# Design review: a nanobody against a hexapeptide-repeat transferase

Target, a transferase hexapeptide (six repeat-containing) protein from Flavobacteriaceae: MISKVRETLWHIISAYKIFVMNKIYGMHVDPSAKVSFKAKLDKSINPKGIYIGKYSRVLYQSVILAHDYSRALKVDTIIKNNCIIGIRAIIMPGITVHEHSVVASGSVVTKDVPPHCIVAGNPARVVKEGISVSNEGQIIR

Starting nanobody: QVQLQESGGGLVQAGGSLRLSCAASGNSYRSNYMGWYRQAPGKEREFVAAITEDGNTAYADSVKGRFTISRDNAKNTVYLQMNSLKPEDTAVYYCASILGTYWGQGTQVTVSS

Folding the sequences together gives this model.
């Protein structure tokens, strides 16, 4: 009973958060995505440039930027379907993270991420190819 | 659950070497993607190196060519060989799973000039 009530509340809170991101800030976040409350998205300068696809997960304290402050440019930063953005990872402005790809914790992504891979490092590099991510966020080899 | 235990830290003079070890216990070693991170006083925790289950590696540019990550799957252990150490390498070094969901307690590395 109590775990079912908690689960229902979590779904409601998560849906409300996505509603706020999309309707208030103008982001493009799929309802099936899971975005940590502590993730740092570009809310003030270019929230309309943030795209998060189906079943993608944006973990604790990760950063997704959609403006290049040094050049005063607003750009689109796109996380496609079934991606995982690891804890404290940074996605630089204008980057596309392609389907079924994983960004390792603490990585700094400065170039587009190909589909079906794991990237790691600062700057991030491909370290594994041929993976997929299930709708439940499991890495499948 | 994964338990991660670092060892091998200490005090070393600039130009010296240290080898850190990270022993993984529990049934979650099957995560297969491990990394090293470090945090200097007053700074944010930063990525150092990562290794996949099949031995592919990635490094931060600041340590590339000086540090080598490796693993011994029979011992469930990941290593960080640190050569040509500099005072700016002084930090607490942490072992972690690649998504950052499990962390060790950290081991202090101090590089004196």
């Amino acid at each position: 009973m109590i775990s079912k009530v908690r689960e229902t509340l979590w779904h409601i809170i998560s849906a409300y958060k996505i509603f706020v991101m999309n309707k208030i800030y103008g982001m493009h976040v799929d309802p099936s995505a899971k975005v940590s409350f502590k993730a740092k998205l570009d809310k003030s300068i270019n929230p309309k440039g943030i795209y998060i696809g189906k079943y993608s997960r944006v973990l604790y304290q990760s950063v997704i930027l959609a403006h290049d402050y040094s050049r005063a440019l607003k750009v689109d930063t796109i996380i496609k379907n079934n991606c995982i953005i690891g804890i404290r990872a940074i996605i630089m402005p204008g980057i596309t993270v392609h389907e079924h790809s994983v960004v390792a914790s603490g990585s700094v992504v400065t170039k587009d991420v190909p589909p079906h891979c794991i990237v790691a490092g600062n700057p991030a590099r491909v370290v594994k190819e041929g993976i997929s991510v299930s709708n439940e966020g499991q890495i499948i080899r | 659950q994964v338990q991660l235990q670092e060892s091998g830290g200490g005090l070393v003079q600039a130009g010296g070497s240290l080898r850190l070890s990270c022993a993984a216990s529990g049934n979650s070693y099957r995560s297969n993607y491990m990394g090293w991170y470090r945090q200097a006083p007053g700074k944010e925790r930063e990525f150092v190196a990562a290794i996949t289950e099949d031995g592919n590696t990635a490094y931060a540019d600041s340590v590339k060519g000086r540090f080598t990550i490796s693993r011994d799957n029979a011992k469930n252990t990941v290593y960080l060989q640190m050569n040509s150490l500099k005072p700016e390498d002084t930090a607490v070094y942490y072992c972690a799973s690649i998504l950052g969901t499990y962390w060790g307690q950290g081991t202090q590395v101090t590089v004196s000039s």

Residues are numbered sequentially along each chain, without an antibody scheme. All structures and outcomes here are computed predictions, and none was measured in a laboratory.

The site spans strands and loops. The binder's CDR3 lays Ile98 and Leu99 against target Ala104 and Ile84 and pairs its backbone with target Ser105 and Ile87. Framework Tyr37 and Phe47 rest on target Ser105, Gly106 and Gly121. CDR2 covers target Ala120 and Val127 and offers two acids to target Lys128, while CDR1 reaches target Ile118 and Arg141.

## Step 1: Thr101Phe

Phenylalanine in place of Thr101 leaves predicted affinity about the same. The CDR3 threonine only grazes target Ile87, whereas the ring lies against both Leu59 and Ile87. This extra hydrophobic contact brings no evident benefit, and the starting design remains the current lead.

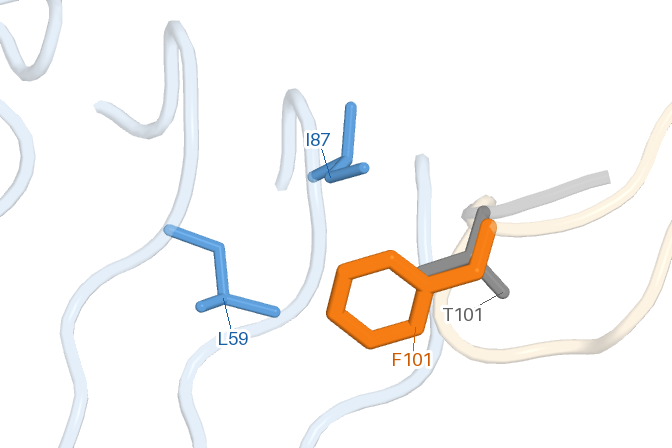
Phenylalanine in place of Thr101 beside target Leu59 and Ile87, with the old side chain gray, the new one orange and target residues blue. Only one of the repeated predictions is pictured each time, with dashes for its possible hydrogen bonds; the description keeps to bonds found in a majority of the models.

## Step 2: Asn32Trp, Ala50Phe and Asp54Tyr

Tryptophan in place of Asn32, phenylalanine in place of Ala50 and tyrosine in place of Asp54 confer far weaker predicted binding than the current lead. The variant cannot be placed reliably and is dropped. Asp54's salt bridge to target Lys128 is gone, and the two rings may crowd target Arg141 and Ala120, which the smaller residues just brush. No single edit can be blamed.

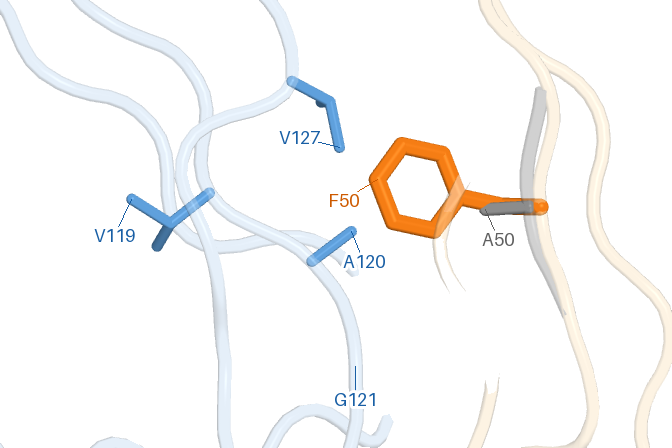
Phenylalanine in place of Ala50, overlaid on the earlier pose near target Ala120, Gly121 and Val127.

## Step 3: Ser31Tyr, Tyr33Leu and Ile98Ser

With tyrosine in place of Ser31, leucine in place of Tyr33 and serine in place of Ile98, modelled affinity falls sharply. No dependable complex emerges, and the edits are discarded. In the current lead, Ser31's backbone bonds to target Arg141, Tyr33 covers target Ile118 and Arg141, and Ile98 covers target Ala104. Shrinking the latter two binder side chains plausibly removes useful packing.

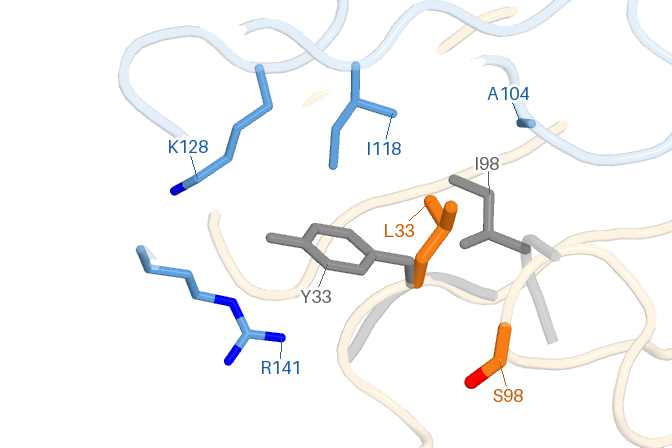
Leucine in place of Tyr33 and serine in place of Ile98, overlaid on the earlier pose near target Ala104, Ile118 and Arg141.

## Step 4: Leu99Lys

Lysine in place of Leu99 is predicted to be strongly affinity-lowering. Leucine sits against target Ile84 and pairs its backbone with target Ile87, while the lysine variant has no trustworthy placement. A charged amine is probably costly to bury on this nonpolar patch, and leucine stays.

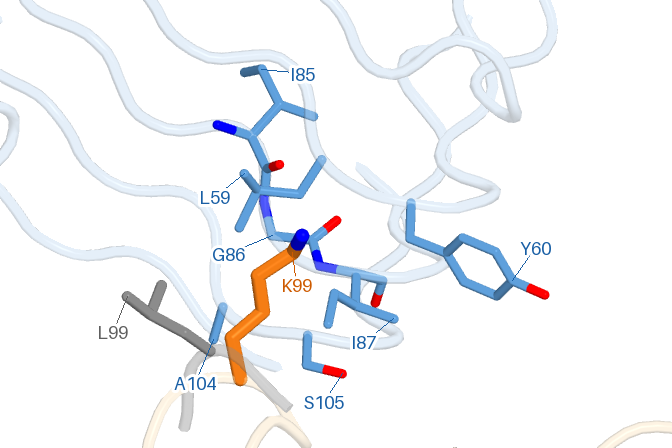
Lysine in place of Leu99, overlaid on the earlier pose near target Leu59, Ile87 and Ser105.

## Step 5: Tyr33Phe, Glu53Asp and Tyr59Trp

With phenylalanine in place of Tyr33, aspartate in place of Glu53 and tryptophan in place of Tyr59, the variant is expected to outperform the current lead as a binder. Phe33 keeps target Ile118 and meets Lys128, giving up tyrosine's hydrogen bond to target Arg141. Asp53 preserves the salt bridge to target Lys128, and Trp59 adds a light touch on target Arg125. All three are carried forward, their separate contributions unresolved by this step.

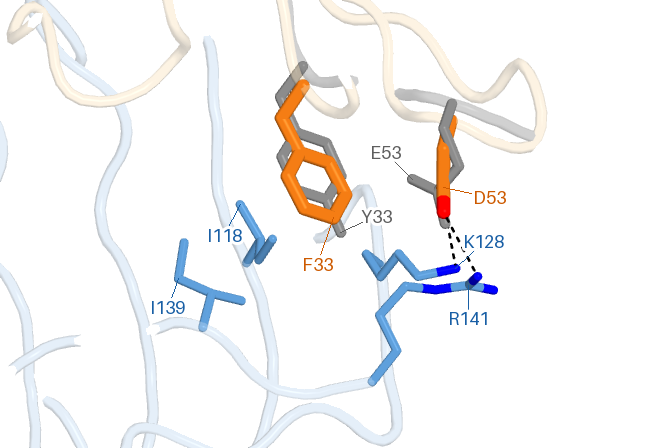
Phenylalanine in place of Tyr33 and aspartate in place of Glu53, with target Ile118, Lys128, Ile139 and Arg141.

## Step 6: Trp59Tyr

Tyrosine in place of Trp59 is predicted to leave the nanobody less able to bind. Tryptophan skims target Gly121, Asn122 and Arg125, whereas tyrosine reaches only Asn122. This reversal isolates a benefit of tryptophan, perhaps the reach of its larger ring, and Trp59 is kept.

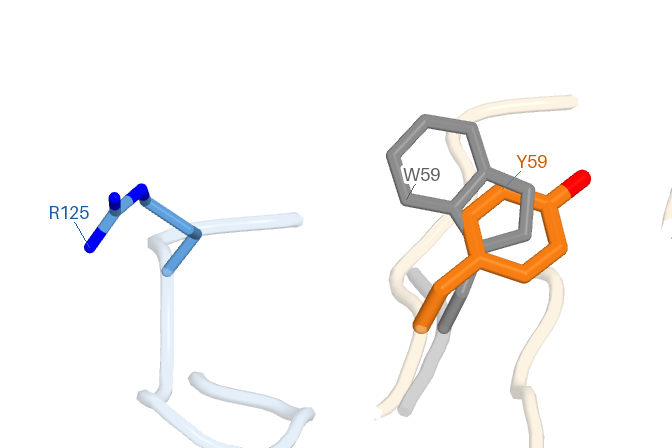
Tyrosine in place of Trp59, beside target Arg125.

## Step 7: Tyr29Arg

Arginine in place of Tyr29 boosts predicted affinity. Neither residue at this CDR1 position makes lasting contact with the target, so the contacts do not explain the gain. Arg29 joins the current lead.

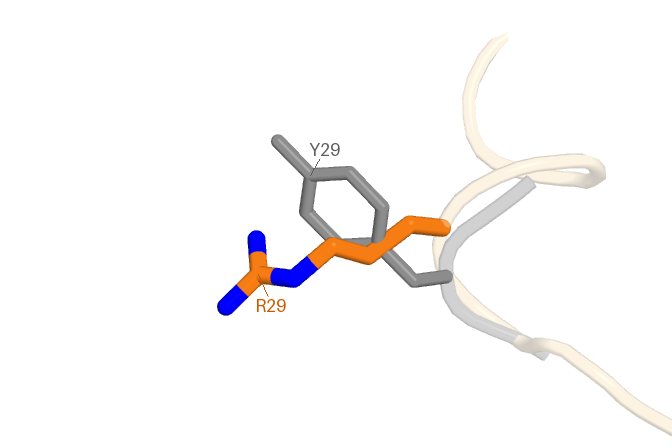
Arginine in place of Tyr29, with no target residue near enough to draw.

## Step 8: Arg30Phe, Thr52Leu and Leu99Ile

Phenylalanine in place of Arg30, leucine in place of Thr52 and isoleucine in place of Leu99 confer greatly diminished predicted binding. Phe30 loses a faint contact with target Gln138, while Leu52 and Ile99 keep their partners and add target Lys128 and Leu59, respectively.

Elsewhere, binder Ala58 gains packing on target Val127, but binder Asn56 loses it. Phe33 also comes off target Arg141, and Thr57 loses a backbone hydrogen bond to target Arg125. The edits may unsettle their neighbours, and none is kept.

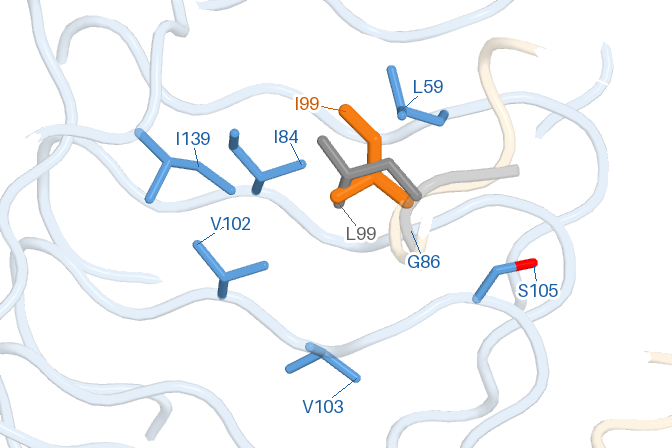
Isoleucine in place of Leu99, with target Leu59, Ile84, Val102 and Ser105.

## Step 9: Thr57Ala, Ala58Gly and Gly100Asn

With alanine in place of Thr57, glycine in place of Ala58 and asparagine in place of Gly100, computed affinity rises. Position 57 gives up its backbone bond to target Arg125, and position 58 now only brushes target Ala120 and its neighbours. Asn100, like glycine, grazes target Ile87 and Ser105.

The gains appear nearby: Thr52 bonds to the backbone of target Val127, Trp59 settles on target Arg125, and Ile98 adds a backbone bond to target Ser105. Phe33 loses packing on target Arg141, and Leu99 its backbone pairing with target Ile87. Smaller side chains may let CDR2 seat better, though no edit is isolated. All three enter the current lead.

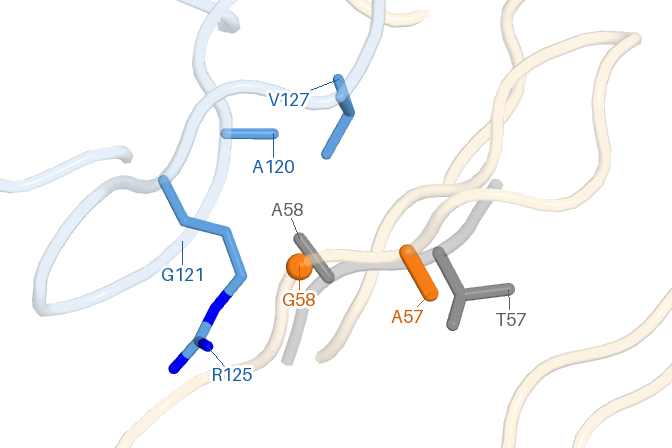
Glycine in place of Ala58 and alanine in place of Thr57, with target Ala120, Gly121, Arg125 and Val127.

## Step 10: Asp53Glu, Asp54Ser and Leu99Gly

Glutamate in place of Asp53, serine in place of Asp54 and glycine in place of Leu99 are together modelled as severely affinity-lowering. The variant has no reliable binding geometry and is set aside. Glutamate retains the charge facing target Lys128 and Arg141, but serine cannot form a salt bridge with that lysine, and glycine has no side chain to cover target Ile84 and Val102. Either loss could matter.

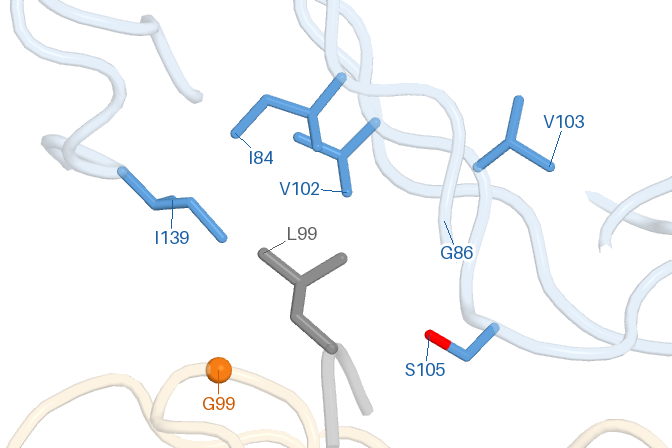
Glycine in place of Leu99, overlaid on the earlier pose near target Ile84, Val102 and Ser105.

## Step 11: Asp54Glu

With glutamate in place of Asp54 in the variant, the current lead remains the better predicted binder. The salt bridge to target Lys128 survives, but packing against that lysine is lost, as is Thr52's bond to target Val127. The extra methylene seems to spoil a close fit, so aspartate stays.

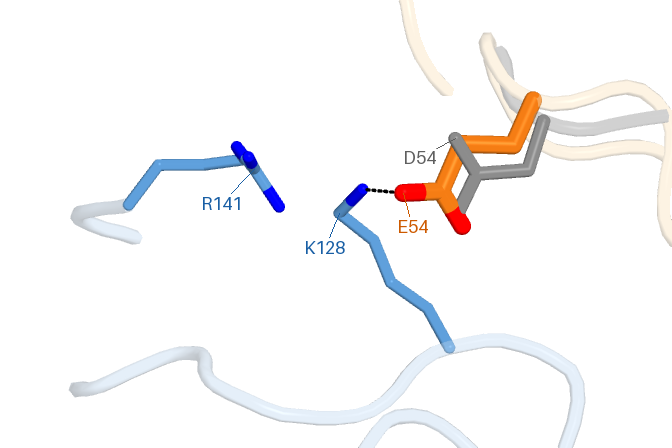
Glutamate in place of Asp54, with target Lys128 and Arg141.

## Step 12: Asp53Tyr

Tyrosine in place of Asp53 is expected to leave the nanobody far less able to bind. Aspartate forms salt bridges with both target Lys128 and Arg141, and the variant cannot be positioned with confidence. A bulky neutral ring probably suits this positive pair poorly, and Asp53 is retained.

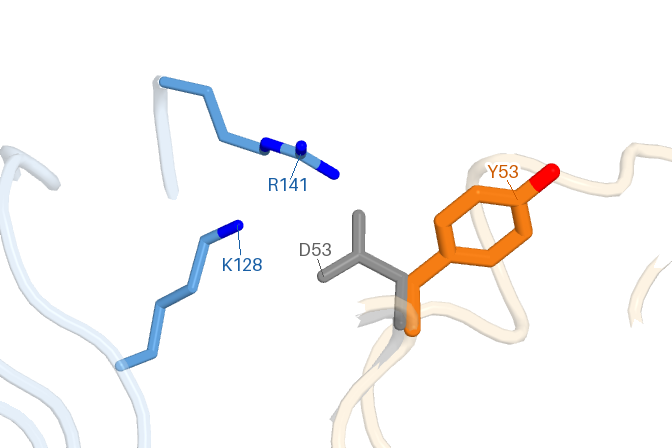
Tyrosine in place of Asp53, overlaid on the earlier pose near target Lys128 and Arg141.

## Step 13: Asn32Asp, Asn56Phe and Gly58Tyr

Aspartate in place of Asn32, phenylalanine in place of Asn56 and tyrosine in place of Gly58 badly compromise predicted affinity. The complex becomes uncertain, and the edits are dropped. Asn32 only skims target Arg141, but Asn56 lies on target Val127 and bonds to its backbone, a bond a phenyl ring cannot make. Tyr58 may also lack room.

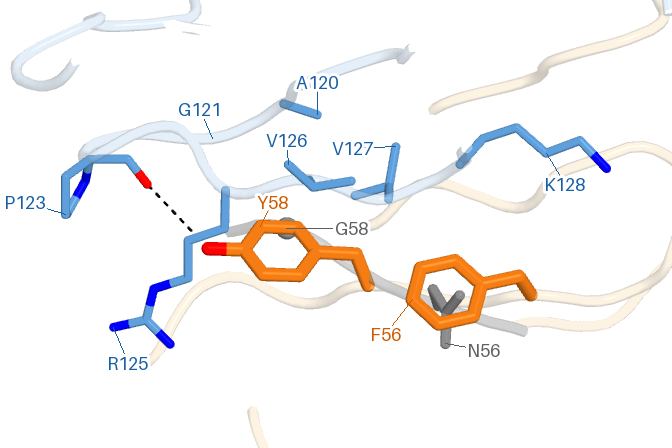
Tyrosine in place of Gly58 and phenylalanine in place of Asn56, with target Ala120, Arg125 and Val127.

## Step 14: Asp53Trp, Asn56Leu and Trp59Gln

Tryptophan in place of Asp53, leucine in place of Asn56 and glutamine in place of Trp59 confer much poorer modelled binding. No credible arrangement results, and the current lead stands. The edits remove the charge facing target Lys128 and Arg141, the amide bonding to target Val127 and the ring on target Arg125, any of which may contribute.

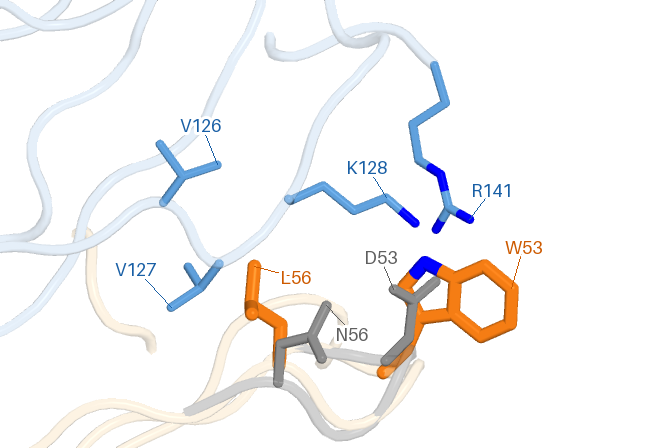
Leucine in place of Asn56 and tryptophan in place of Asp53, overlaid on the earlier pose near target Val127, Lys128 and Arg141.

## Step 15: Gly58Arg

Arginine in place of Gly58 is computed to be sharply affinity-lowering. Glycine lies close to target Ala120, Gly121, Arg125 and Val127, while the variant's placement is unresolved. A long cation probably crowds this spot and may repel target Arg125. Glycine stays.

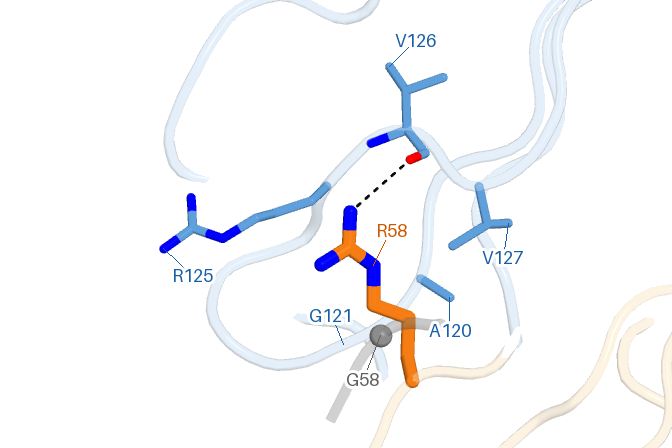
Arginine in place of Gly58, with target Ala120, Gly121, Arg125 and Val127.

## Step 16: Phe33Tyr

With tyrosine in place of Phe33, the variant is predicted to bind better than the current lead, and replaces it. Both rings rest on target Ile118, Lys128 and Ile139, so the contacts do not show why the hydroxyl helps. Phenylalanine may have been a passenger in step 5, although its surroundings have changed since.

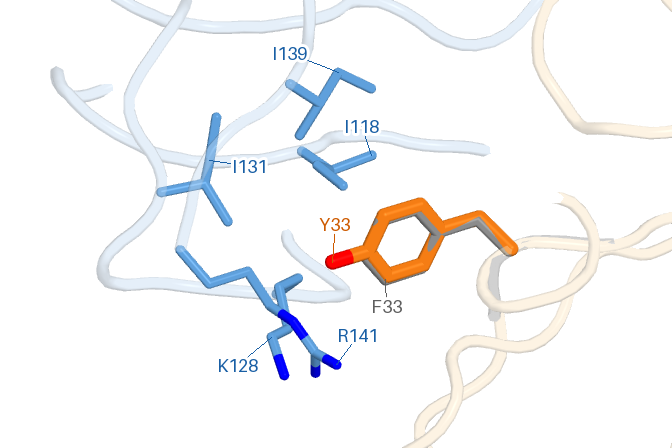
Tyrosine in place of Phe33, with target Ile118, Lys128, Ile139 and Arg141.

## Step 17: Thr52Phe, Trp59Tyr and Asn100Gly

Phenylalanine in place of Thr52, tyrosine in place of Trp59 and glycine in place of Asn100 are expected to leave the nanobody less able to bind. Phe52 spreads over target Ile118, Val127 and Lys128 but lacks threonine's hydrogen bond. Tyr59 loses target Asn122 and Arg125, while position 100 keeps its light contacts.

The binder also shifts. Its Asp54 and Asp61 gain salt bridges to target Arg141 and Arg125, but Asp53 loses its bridge to target Lys128 and Phe47 leaves target Gly106. The new contacts apparently do not compensate, and the edits are not kept.

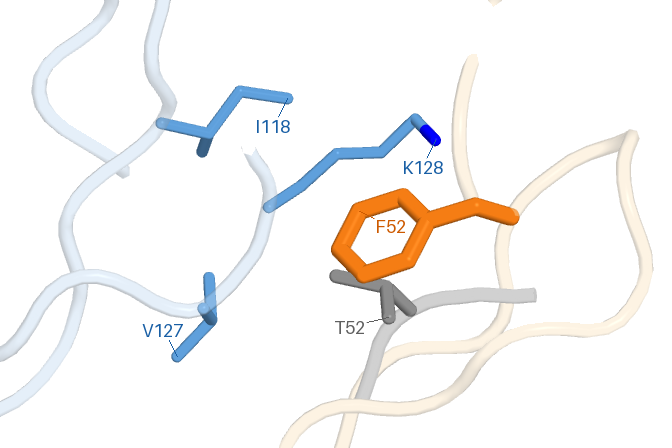
Phenylalanine in place of Thr52, with target Ile118, Val127 and Lys128.

## The resulting design

The best design overall: QVQLQESGGGLVQAGGSLRLSCAASGNSRRSNYMGWYRQAPGKEREFVAAITDDGNAGWADSVKGRFTISRDNAKNTVYLQMNSLKPEDTAVYYCASILNTYWGQGTQVTVSS

It differs from the start by Arg29, Asp53, Ala57, Gly58, Trp59 and Asn100. It is predicted to bind far better than the starting nanobody, with a confidently modelled interface.

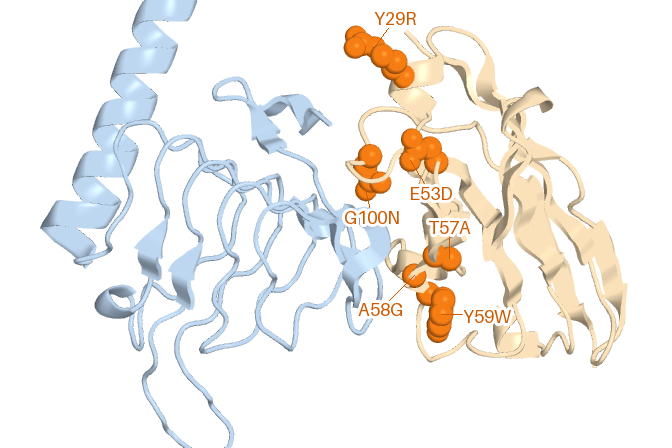
The whole final complex, with the target pale blue, the binder pale orange and side chains that differ from the start as orange spheres.

## What this target wants from a binder

The predictions favor short acids at binder positions 53 and 54, facing target Lys128 and Arg141, and small polar residues at 52 and 56 that bond to the backbone of target Val127. They favor tryptophan at 59 against target Arg125 and tyrosine at 33 over target Ile118 and Ile139. Aliphatic Ile98 and Leu99 cover target Ala104, Ile84 and Val102, supported by framework Tyr37, Phe47 and Asp61, none of which is varied here. Binder Ala57, Gly58 and Asn100 are favored as a set, and Arg29 without a clear structural reason.

The predictions disfavor lysine at binder position 99, arginine at 58, an aromatic ring at 53 and even a slightly longer acid at 54. Extra hydrophobic contact alone brings no predicted gain in these steps, and the variants that add bulk at 52, 56 or 58 all fare worse, though most carry other edits too.